Antibody Fv variants against a methyltransferase DNA binding domain protein

The target was the methylated-DNA-[protein]-cysteine S-methyltransferase DNA binding domain-containing protein from the Terrabacteria group.

Target sequence: MADKGFFGRVYDVVRQVPRGRVATYGQVAAMTGEPRRARYVGFAMHQSPGMAGGVPCHRIVFADGRLAPGFAFGGPDAQRDLLEGEGVGFLPDGRVDLAHFRWEA

Starting Fv, numbered sequentially along each chain: VH: EVQLVQSGAEVKKPGSSVKVSCKASGYDITELATHWVRQAPGQGLEWIGSILPYVDYTKYNQKFKDRATLTVDKSTSTAYMELSSLRSEDTAVYYCARGEYLFMIFKLDVWGQGTLVTVSS VL: DIQMTQSPSSVSASVGDRVTITCKASQSVGNNLAWYQQKPGKSPKLLIYKASNLQSGVPSRFSDSGSGTDFTLTISSLQPEDFATYFCQQDLFGVITFGGGTKVEIK

In silico complex, binder last:
């Protein structure tokens, strides 16, 4: 298949984010070749099959390291639990420590 | 002002099709999702499907996937829902609703006035 | 499909009463739950989204509690304009399912 569409490209990029690392919504959009669609990355992930399809949506955060307030499996507390279980570090204010944990693809 | 204005009531025969329009004003119809929901007389709300043109997204309730078609015409700022092979059970008020989606928060914040479709022989 | 079960199907109440409406999902929806109000002949109106967020312009007497599978809409002191039907709605994985509705009637 030559073209998976935007959603498929988002999922392919998100699948590449390693356990214990995070990527930003803007980083994912840029890696799909469509950096102006960053606001739709979250929409695409909301439609995903989730972990059953190998799409680790919990590894995607805002540019400043904030967690998703609408994360599907219980909001930012659930996203934090998943990331901490992978060894991801957080700043005192609840943001991910992007300096140490952002994925440098 | 954000508005969704739908086409007028229709009376249809079983086996025919209906195409309901939903004209958006106050925003770019291609940049937010449009959701279609119906309500049979005295019954609850039933989702038909959703469309977001900017990212080529269309999703249907499995119940309707073989009979429903959602489209958007950007030039007229109008969304359409077409339902084919109509049955008497398809008699309902059909609504369009705008889905605002921000930071993975989802809500149907603006609704059209509804379109009554009556299917009778 | 995720089934949304509302109870009760109807309730008779007086102005000033505290009214609670429950919504139960067949599987966890996290906080992906919204509540709508619908008056006869009118379109639904959004009250609450993402389980705890009050839509702009909605009075503070409306609130939600719960997460996962069990949610409760509370109207702390029923007003004349609150006699309506209320629906819960989930949107997990982009599939939208509504509860069957709860009609709040004047006693």
């Amino acid at each position: 298949m030559a073209d998976k569409g935007f959603f498929g490209r988002v999922y392919d990029v998100v699948r590449q984010v390693p356990r214990g690392r995070v990527a930003t919504y803007g980083q994912v959009a840029a890696m799909t070749g469509e950096p102006r669609r960053a606001r739709y990355v979250g929409f695409a992930m909301h439609q995903s099959p989730g972990m059953a399809g190998g799409v680790p949506c919990h590894r995607i955060v805002f540019a400043d390291g904030r967690l998703a307030p609408g994360f599907a499996f219980g909001g930012p507390d659930a996203q934090r639990d998943l990331l901490e279980g992978e060894g991801v570090g957080f700043l005192p204010d609840g943001r991910v420590d992007l300096a140490h944990f952002r994925w440098e693809a | 002002e954000v508005q969704l204005v739908q086409s007028g009531a229709e009376v249809k025969k079983p086996g025919s099709s209906v195409k309901v329009s939903c004209k958006a004003s106050g925003y770019d119809i291609t940049e937010l999702a449009t959701h279609w929901v119906r309500q049979a007389p005295g019954q609850g709300l039933e989702w038909i499907g959703s469309i977001l043109p900017y990212v080529d997204y269309t999703k249907y309730n499995q119940k309707f996937k073989d009979r429903a078609t959602l489209t958007v015409d950007k030039s007229t700022s109008t969304a359409y829902m077409e339902l084919s092979s109509l049955r008497s059970e398809d008699t309902a008020v059909y609504y369009c609703a705008r889905g605002e989606y921000l930071f993975m928060i989802f809500k149907l914040d603006v609704w059209g006035q509804g379109t009554l479709v009556t299917v009778s022989s | 499909d995720i089934q949304m079960t509302q109870s009760p199907s109807s309730v008779s109440a007086s102005v000033g009463d505290r009214v609670t409406i429950t919504c139960k999902a067949s599987q966890s929806v996290g906080n992906n739950l919204a509540w709508y109000q619908q008056k006869p002949g009118k379109s639904p109106k959004l009250l609450i989204y993402k389980a705890s967020n009050l839509q702009s312009g909605v009075p503070s007497r409306f609130s939600d509690s719960g997460s996962g599978t069990d949610f409760t809409l509370t109207i702390s002191s029923l007003q004349p304009e609150d006699f309506a039907t209320y629906f819960c709605q989930q949107d997990l994985f982009g599939v939208i399912t509504f509860g069957g509705g709860t009609k709040v009637e004047i006693k």

All structures and binding outcomes described here were computed, not measured.

(1) Heavy Y57->P replaced a CDR-H2 tyrosine that lay against target F7, F43 and Q47 and hydrogen-bonded to Q47. The predicted effect on binding was strongly unfavorable relative to the starting Fv, which remained the template. The variant could not be placed reliably on the target. Proline probably removed the ring covering these helical residues, and it may also have distorted the binder's backbone.

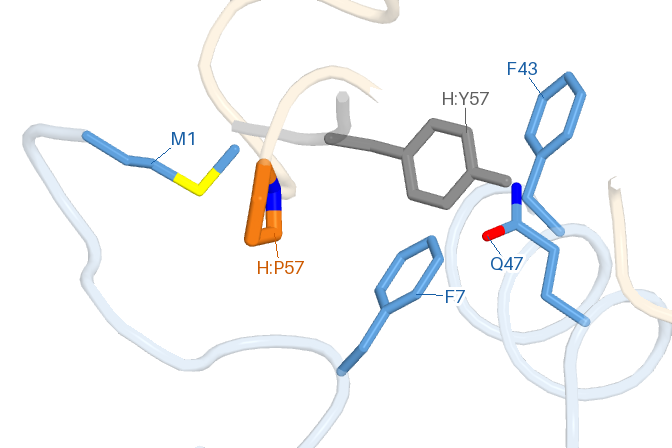
Heavy Y57->P, with the old side chain in gray, the new one in orange, and target M1, F7, F43 and Q47 in blue. These views use one predicted model apiece and draw its polar contacts as dashes; the text follows the consensus of the predictions, so the two can differ.

(2) Light D91->N altered a CDR-L3 aspartate that made a backbone hydrogen bond to target H46. With this mutation, the Fv was predicted to bind more weakly than the template, which was kept. No dependable binding geometry emerged. Because asparagine is nearly the same shape as aspartate, the result suggested a role for the carboxylate.

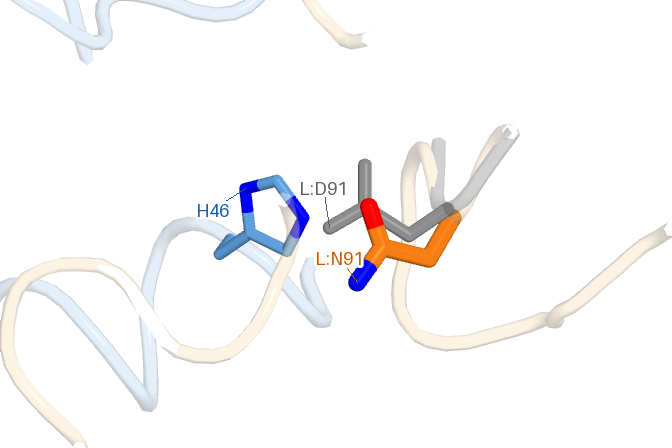
Light D91->N beside target H46, with the variant laid onto the template's pose.

(3) Light D91->K put a long, positively charged side chain at the same position next to target H46. The variant was a far weaker predicted binder than the template and was dropped. Its contacts could not be assigned with confidence. Charge reversal and extra length may have compounded the loss of the carboxylate.

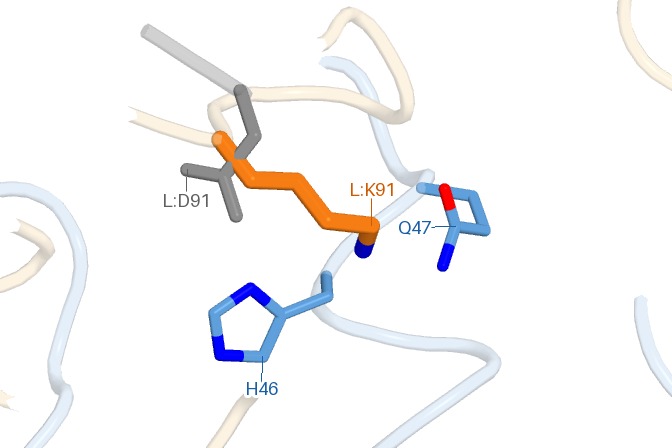
Light D91->K with target H46 and Q47.

(4) Heavy M104->L exchanged a CDR-H3 methionine that touched target Y25, G42 and G70. The prediction was for essentially no change in binding, and methionine was retained. Leucine contacted target G42 and A68, while light K50 lost its hydrogen bond to the target G70 backbone. The site appeared to accept a differently shaped hydrophobic residue without benefiting from it.

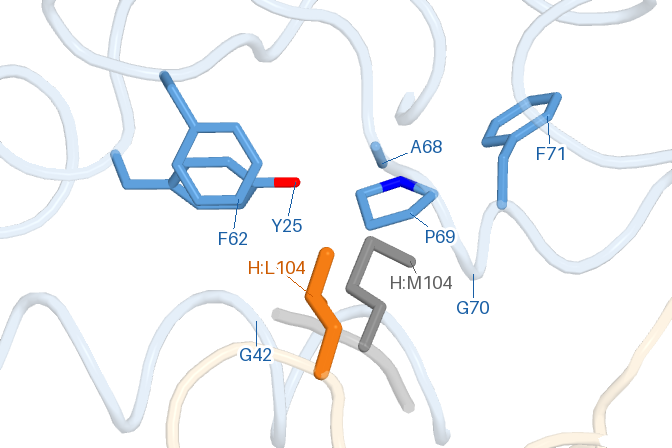
Heavy M104->L among target Y25, G42, F62 and A68 to F71.

(5) Heavy V55->Y enlarged a CDR-H2 valine that nestled against target F6, F7 and Y40. Its computed effect on binding was strongly unfavorable, and the template stood. The model gave no trustworthy arrangement of the complex. The space among these three aromatic rings probably suited a compact, nonpolar side chain and left too little room for tyrosine.

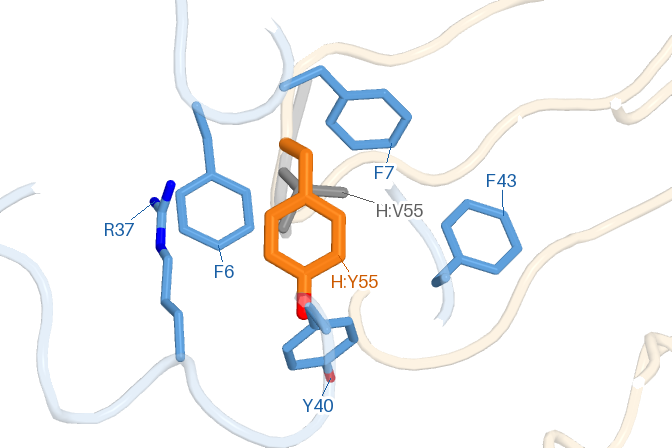
Heavy V55->Y laid onto the template's pose, with target F6, F7, R37, Y40 and F43.

(6) Heavy Y54->G + heavy M104->F changed two loops. In CDR-H2, Y54 had rested on target R37 and Y40 and made a backbone hydrogen bond to R37, while heavy M104 had touched target Y25, G42 and G70. Carrying both mutations, the Fv roughly matched the template in predicted binding, and neither was kept. Glycine preserved the bond to R37, phenylalanine met target A68 and G70, and heavy E31 lost its backbone bond to target Y40. The heavy Y54 ring seemed dispensable, although the two mutations could have offset each other.

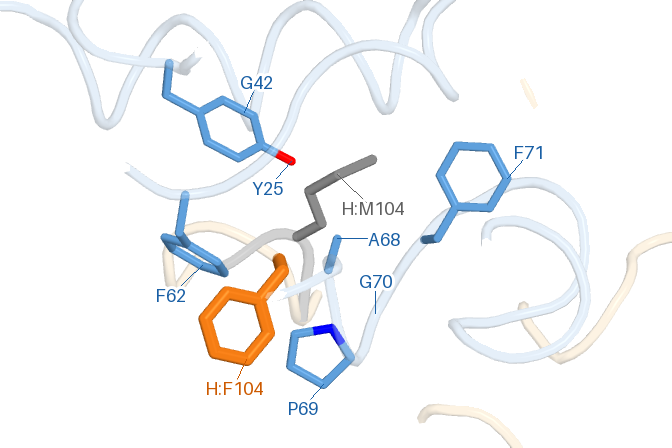
Heavy M104->F with target Y25, G42, F62 and A68 to F71.

(7) Light K50->L replaced a CDR-L2 lysine that touched target G70 and hydrogen-bonded to its backbone. The variant was a stronger predicted binder and became the template. Leucine kept the G70 contact without the bond. Elsewhere, heavy M104 gained a backbone hydrogen bond to target H46, light N31 bonded to the target P69 backbone, and light L92 reached target A72. A nonpolar residue may have let this uncharged target loop settle closer, without the cost of shielding a lysine from water.

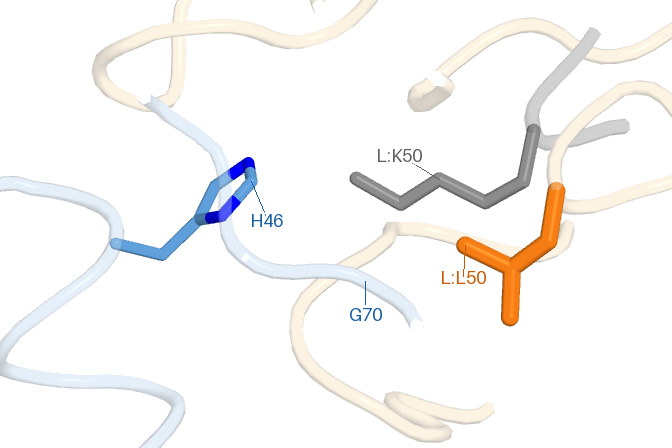
Light K50->L with target H46 and G70.

(8) Heavy Y101->F removed the hydroxyl from a CDR-H3 tyrosine that, in the new template, lay against target R39, Y40 and F43 and hydrogen-bonded to the R39 backbone. The prediction was for better binding, and the mutation was carried forward. Phenylalanine kept all three packing partners. Heavy M104 reached target F62 and traded its backbone bond to target H46 for one with G70, while heavy I105 met target P69. The ring was probably the useful part, with the hydroxyl's bond failing to repay its burial.

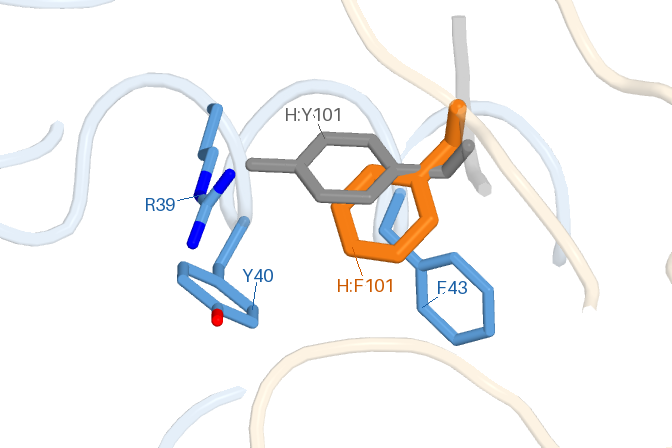
Heavy Y101->F against target R39, Y40 and F43.

(9) Heavy Y57->V put a small, branched residue in place of the ring that spanned target F7, F43 and Q47. The modelled effect on binding was strongly unfavorable, and the mutation was discarded. Valine reached only F7. Light N32 gained a contact with target H46, but heavy F101 lost target R39, heavy I105 lost target P69, and light G94 lost its backbone bond to target Q47. Hydrophobicity without the reach of a ring was apparently insufficient.

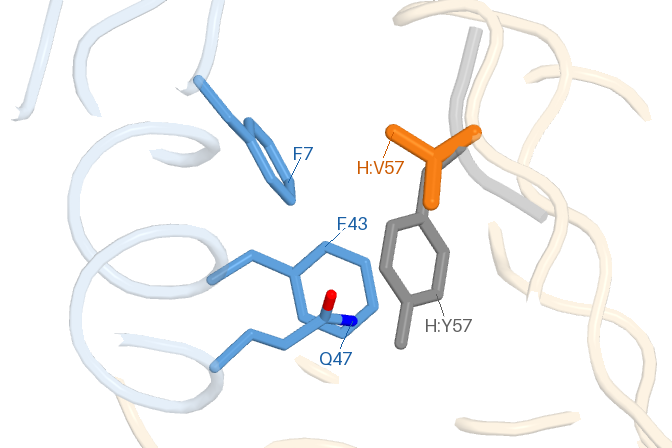
Heavy Y57->V with target F7, F43 and Q47.

(10) Heavy Y57->R + heavy F106->S replaced two aromatic residues, the first touching target F7, F43 and Q47 and the second, in CDR-H3, touching target F43 and H46. With this pair, the Fv was expected to bind far more weakly than the template, which was retained. The docking was too uncertain to define new contacts. Withdrawing two rings from around F43 was a plausible cause, but the share of each mutation could not be separated.

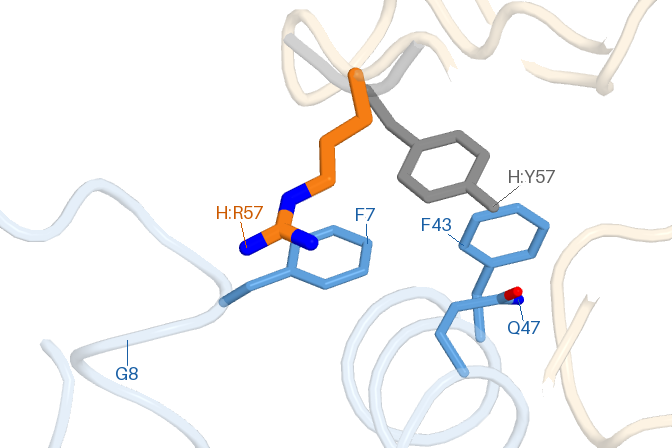
Heavy Y57->R laid onto the template's pose, with target F7, G8, F43 and Q47.

(11) Light D91->S shortened the aspartate, which in this template leaned on target H46 and made a second hydrogen bond to it besides the backbone one. The variant was a weaker predicted binder and was set aside. Serine only grazed H46. Heavy V55 lost target R37, and heavy M104 lost target F62 and exchanged its backbone bond with target G70 for simple packing. Taken with the asparagine and lysine variants, this suggested that H46 preferred a carboxylate partner.

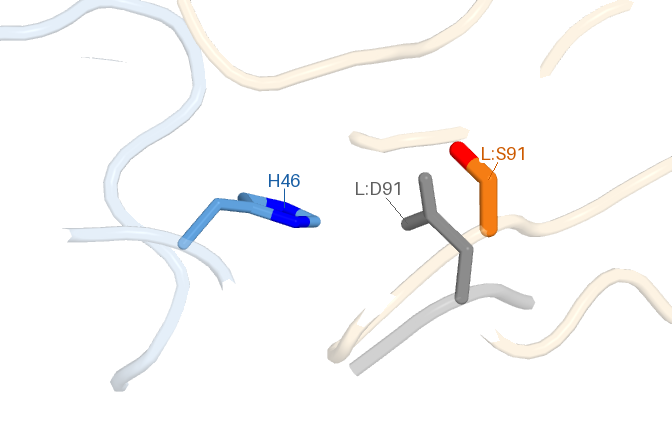
Light D91->S beside target H46.

(12) Heavy F103->H changed a CDR-H3 phenylalanine that made only glancing contact with target F62 and P69. Binding was predicted to stay about the same, and the template was unchanged. Histidine brushed the same two residues just as lightly. The position probably lay too near the edge of the interface for the polarity of its ring to matter.

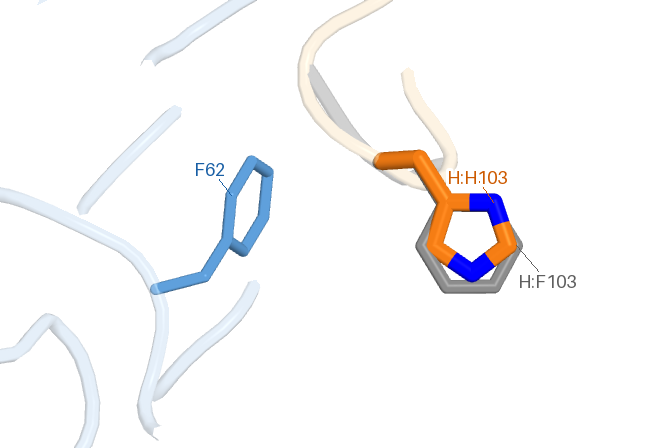
Heavy F103->H near target F62.

(13) Heavy M104->G + light F93->N removed two hydrophobic side chains. The methionine had contacted target Y25, G42, F62 and A68, and the CDR-L3 phenylalanine target P49 and F73; their backbones had bonded to those of target G70 and H46, respectively. The predicted effect on binding was unfavorable, and neither mutation was kept. Glycine made only a backbone bond to H46, asparagine skimmed target H46, Q47, S48 and F73, and heavy I105 lost target P69. Reduced nonpolar packing at either site, or both, was the likely cause.

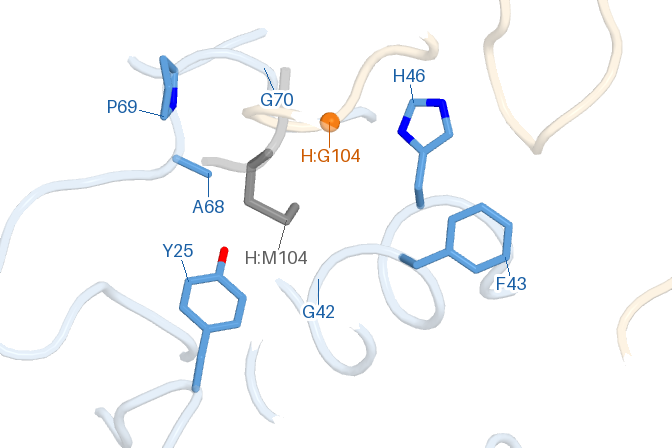
Heavy M104->G with target Y25, G42, F43, H46 and A68 to G70.

(14) Heavy Y57->F took the hydroxyl off the tyrosine that covered target F7, F43 and Q47 and hydrogen-bonded to Q47. Carrying this mutation, the Fv formed a stronger modelled interaction than the template and replaced it. Phenylalanine kept all three packing contacts, and heavy K59 now bonded to Q47. Heavy M104 lost target A68 and its backbone bond with target G70, and light D91 no longer packed against target H46. Given the proline and valine results, the ring appeared to be what mattered, while a neighbor could satisfy Q47.

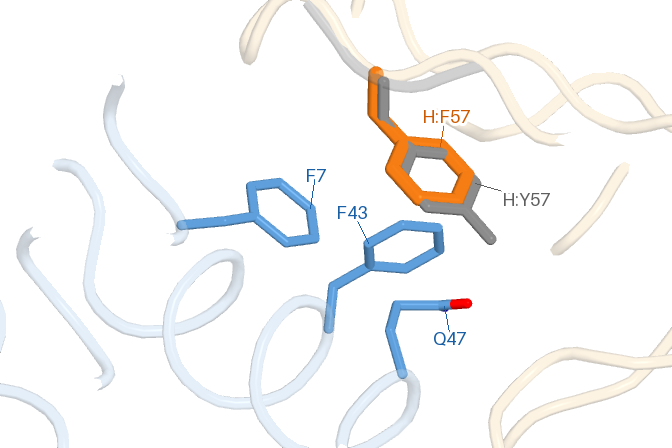
Heavy Y57->F with target F7, F43 and Q47.

(15) Heavy F103->D + light N32->Y changed two loosely engaged residues, the first near target F62 and P69 and the second, in CDR-L1, near target G70, F71 and A72. The prediction was for better binding, and both mutations entered the template. Aspartate remained peripheral, whereas tyrosine lay against target H46, G70, F71 and A72. Heavy M104 regained target A68, light N31 bonded to the target F71 backbone, and light G94 formed a backbone-to-backbone bond with target H46. The tyrosine may have filled a gap, but neither mutation was tested alone.

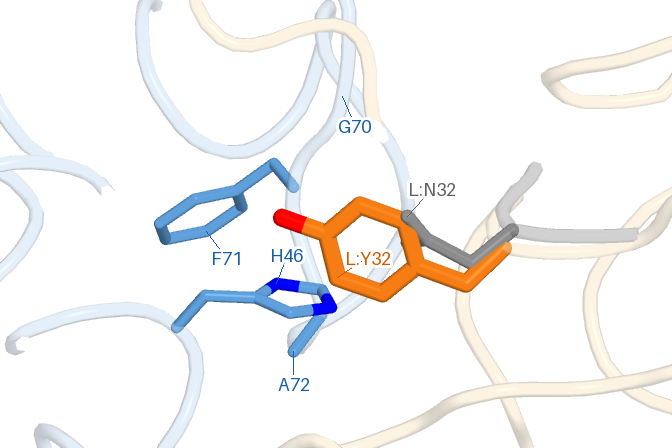
Light N32->Y with target H46, G70, F71 and A72.

(16) Heavy M104->Y introduced a hydroxyl-bearing ring where methionine touched target Y25, G42, F62 and A68. The computed effect on binding was about neutral, and methionine stayed. Tyrosine contacted target Y25, R39, G42 and F62 and hydrogen-bonded to the backbone of target A38, R39 and G42. These bonds may only have repaid the cost of burying the hydroxyl, at a site that had also tolerated leucine.

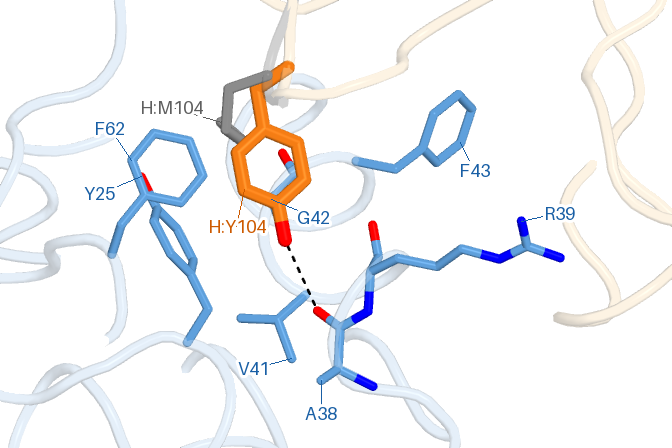
Heavy M104->Y among target Y25, A38, R39, V41, G42, F43 and F62.

The best design overall was variant 15, which carried heavy Y57->F + heavy Y101->F + heavy F103->D + light N32->Y + light K50->L. It was predicted to bind far better than the starting Fv, and its interface was modelled with confidence.

Final Fv: VH: EVQLVQSGAEVKKPGSSVKVSCKASGYDITELATHWVRQAPGQGLEWIGSILPYVDFTKYNQKFKDRATLTVDKSTSTAYMELSSLRSEDTAVYYCARGEFLDMIFKLDVWGQGTLVTVSS VL: DIQMTQSPSSVSASVGDRVTITCKASQSVGNYLAWYQQKPGKSPKLLIYLASNLQSGVPSRFSDSGSGTDFTLTISSLQPEDFATYFCQQDLFGVITFGGGTKVEIK

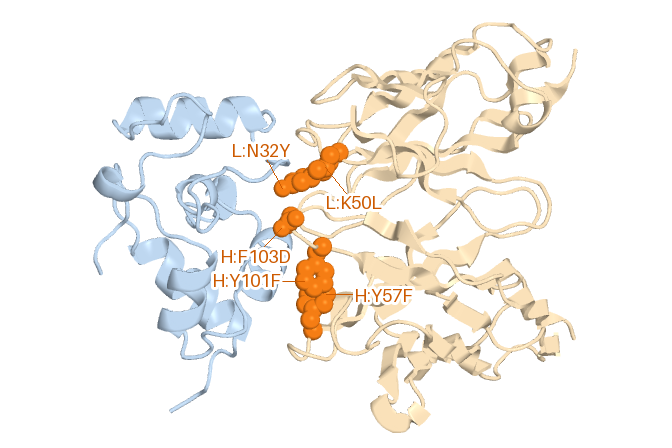
The final complex, with the target in pale blue, the Fv in pale orange and the side chains that differ from the start as orange spheres.

On the target's helices, the predictions favored nonpolar cover for F6, F7, Y40 and F43. Phenylalanine was preferred to tyrosine at heavy 57 and 101, even at the price of a hydrogen bond, and compact valine was preferred to tyrosine at heavy 55. Heavy L52 and F106 added to the packing around target F43, with heavy E100 forming a salt bridge to target R39 and heavy K59 bonding to target Q47.

At target H46, the predictions favored aspartate at light 91. Along the target loop from A68 to F73, they favored leucine over lysine at light 50 and, on the evidence of paired mutations only, aromatic residues at light 32 and 93. Heavy 104 accepted several large, mostly hydrophobic side chains, and heavy 103 tolerated polar ones. The changes to avoid for predicted binding were loss of the ring at heavy 57, a bulky ring at heavy 55, a neutral or positive residue at light 91, and stripping the hydrophobic side chains from heavy 104 and light 93 together.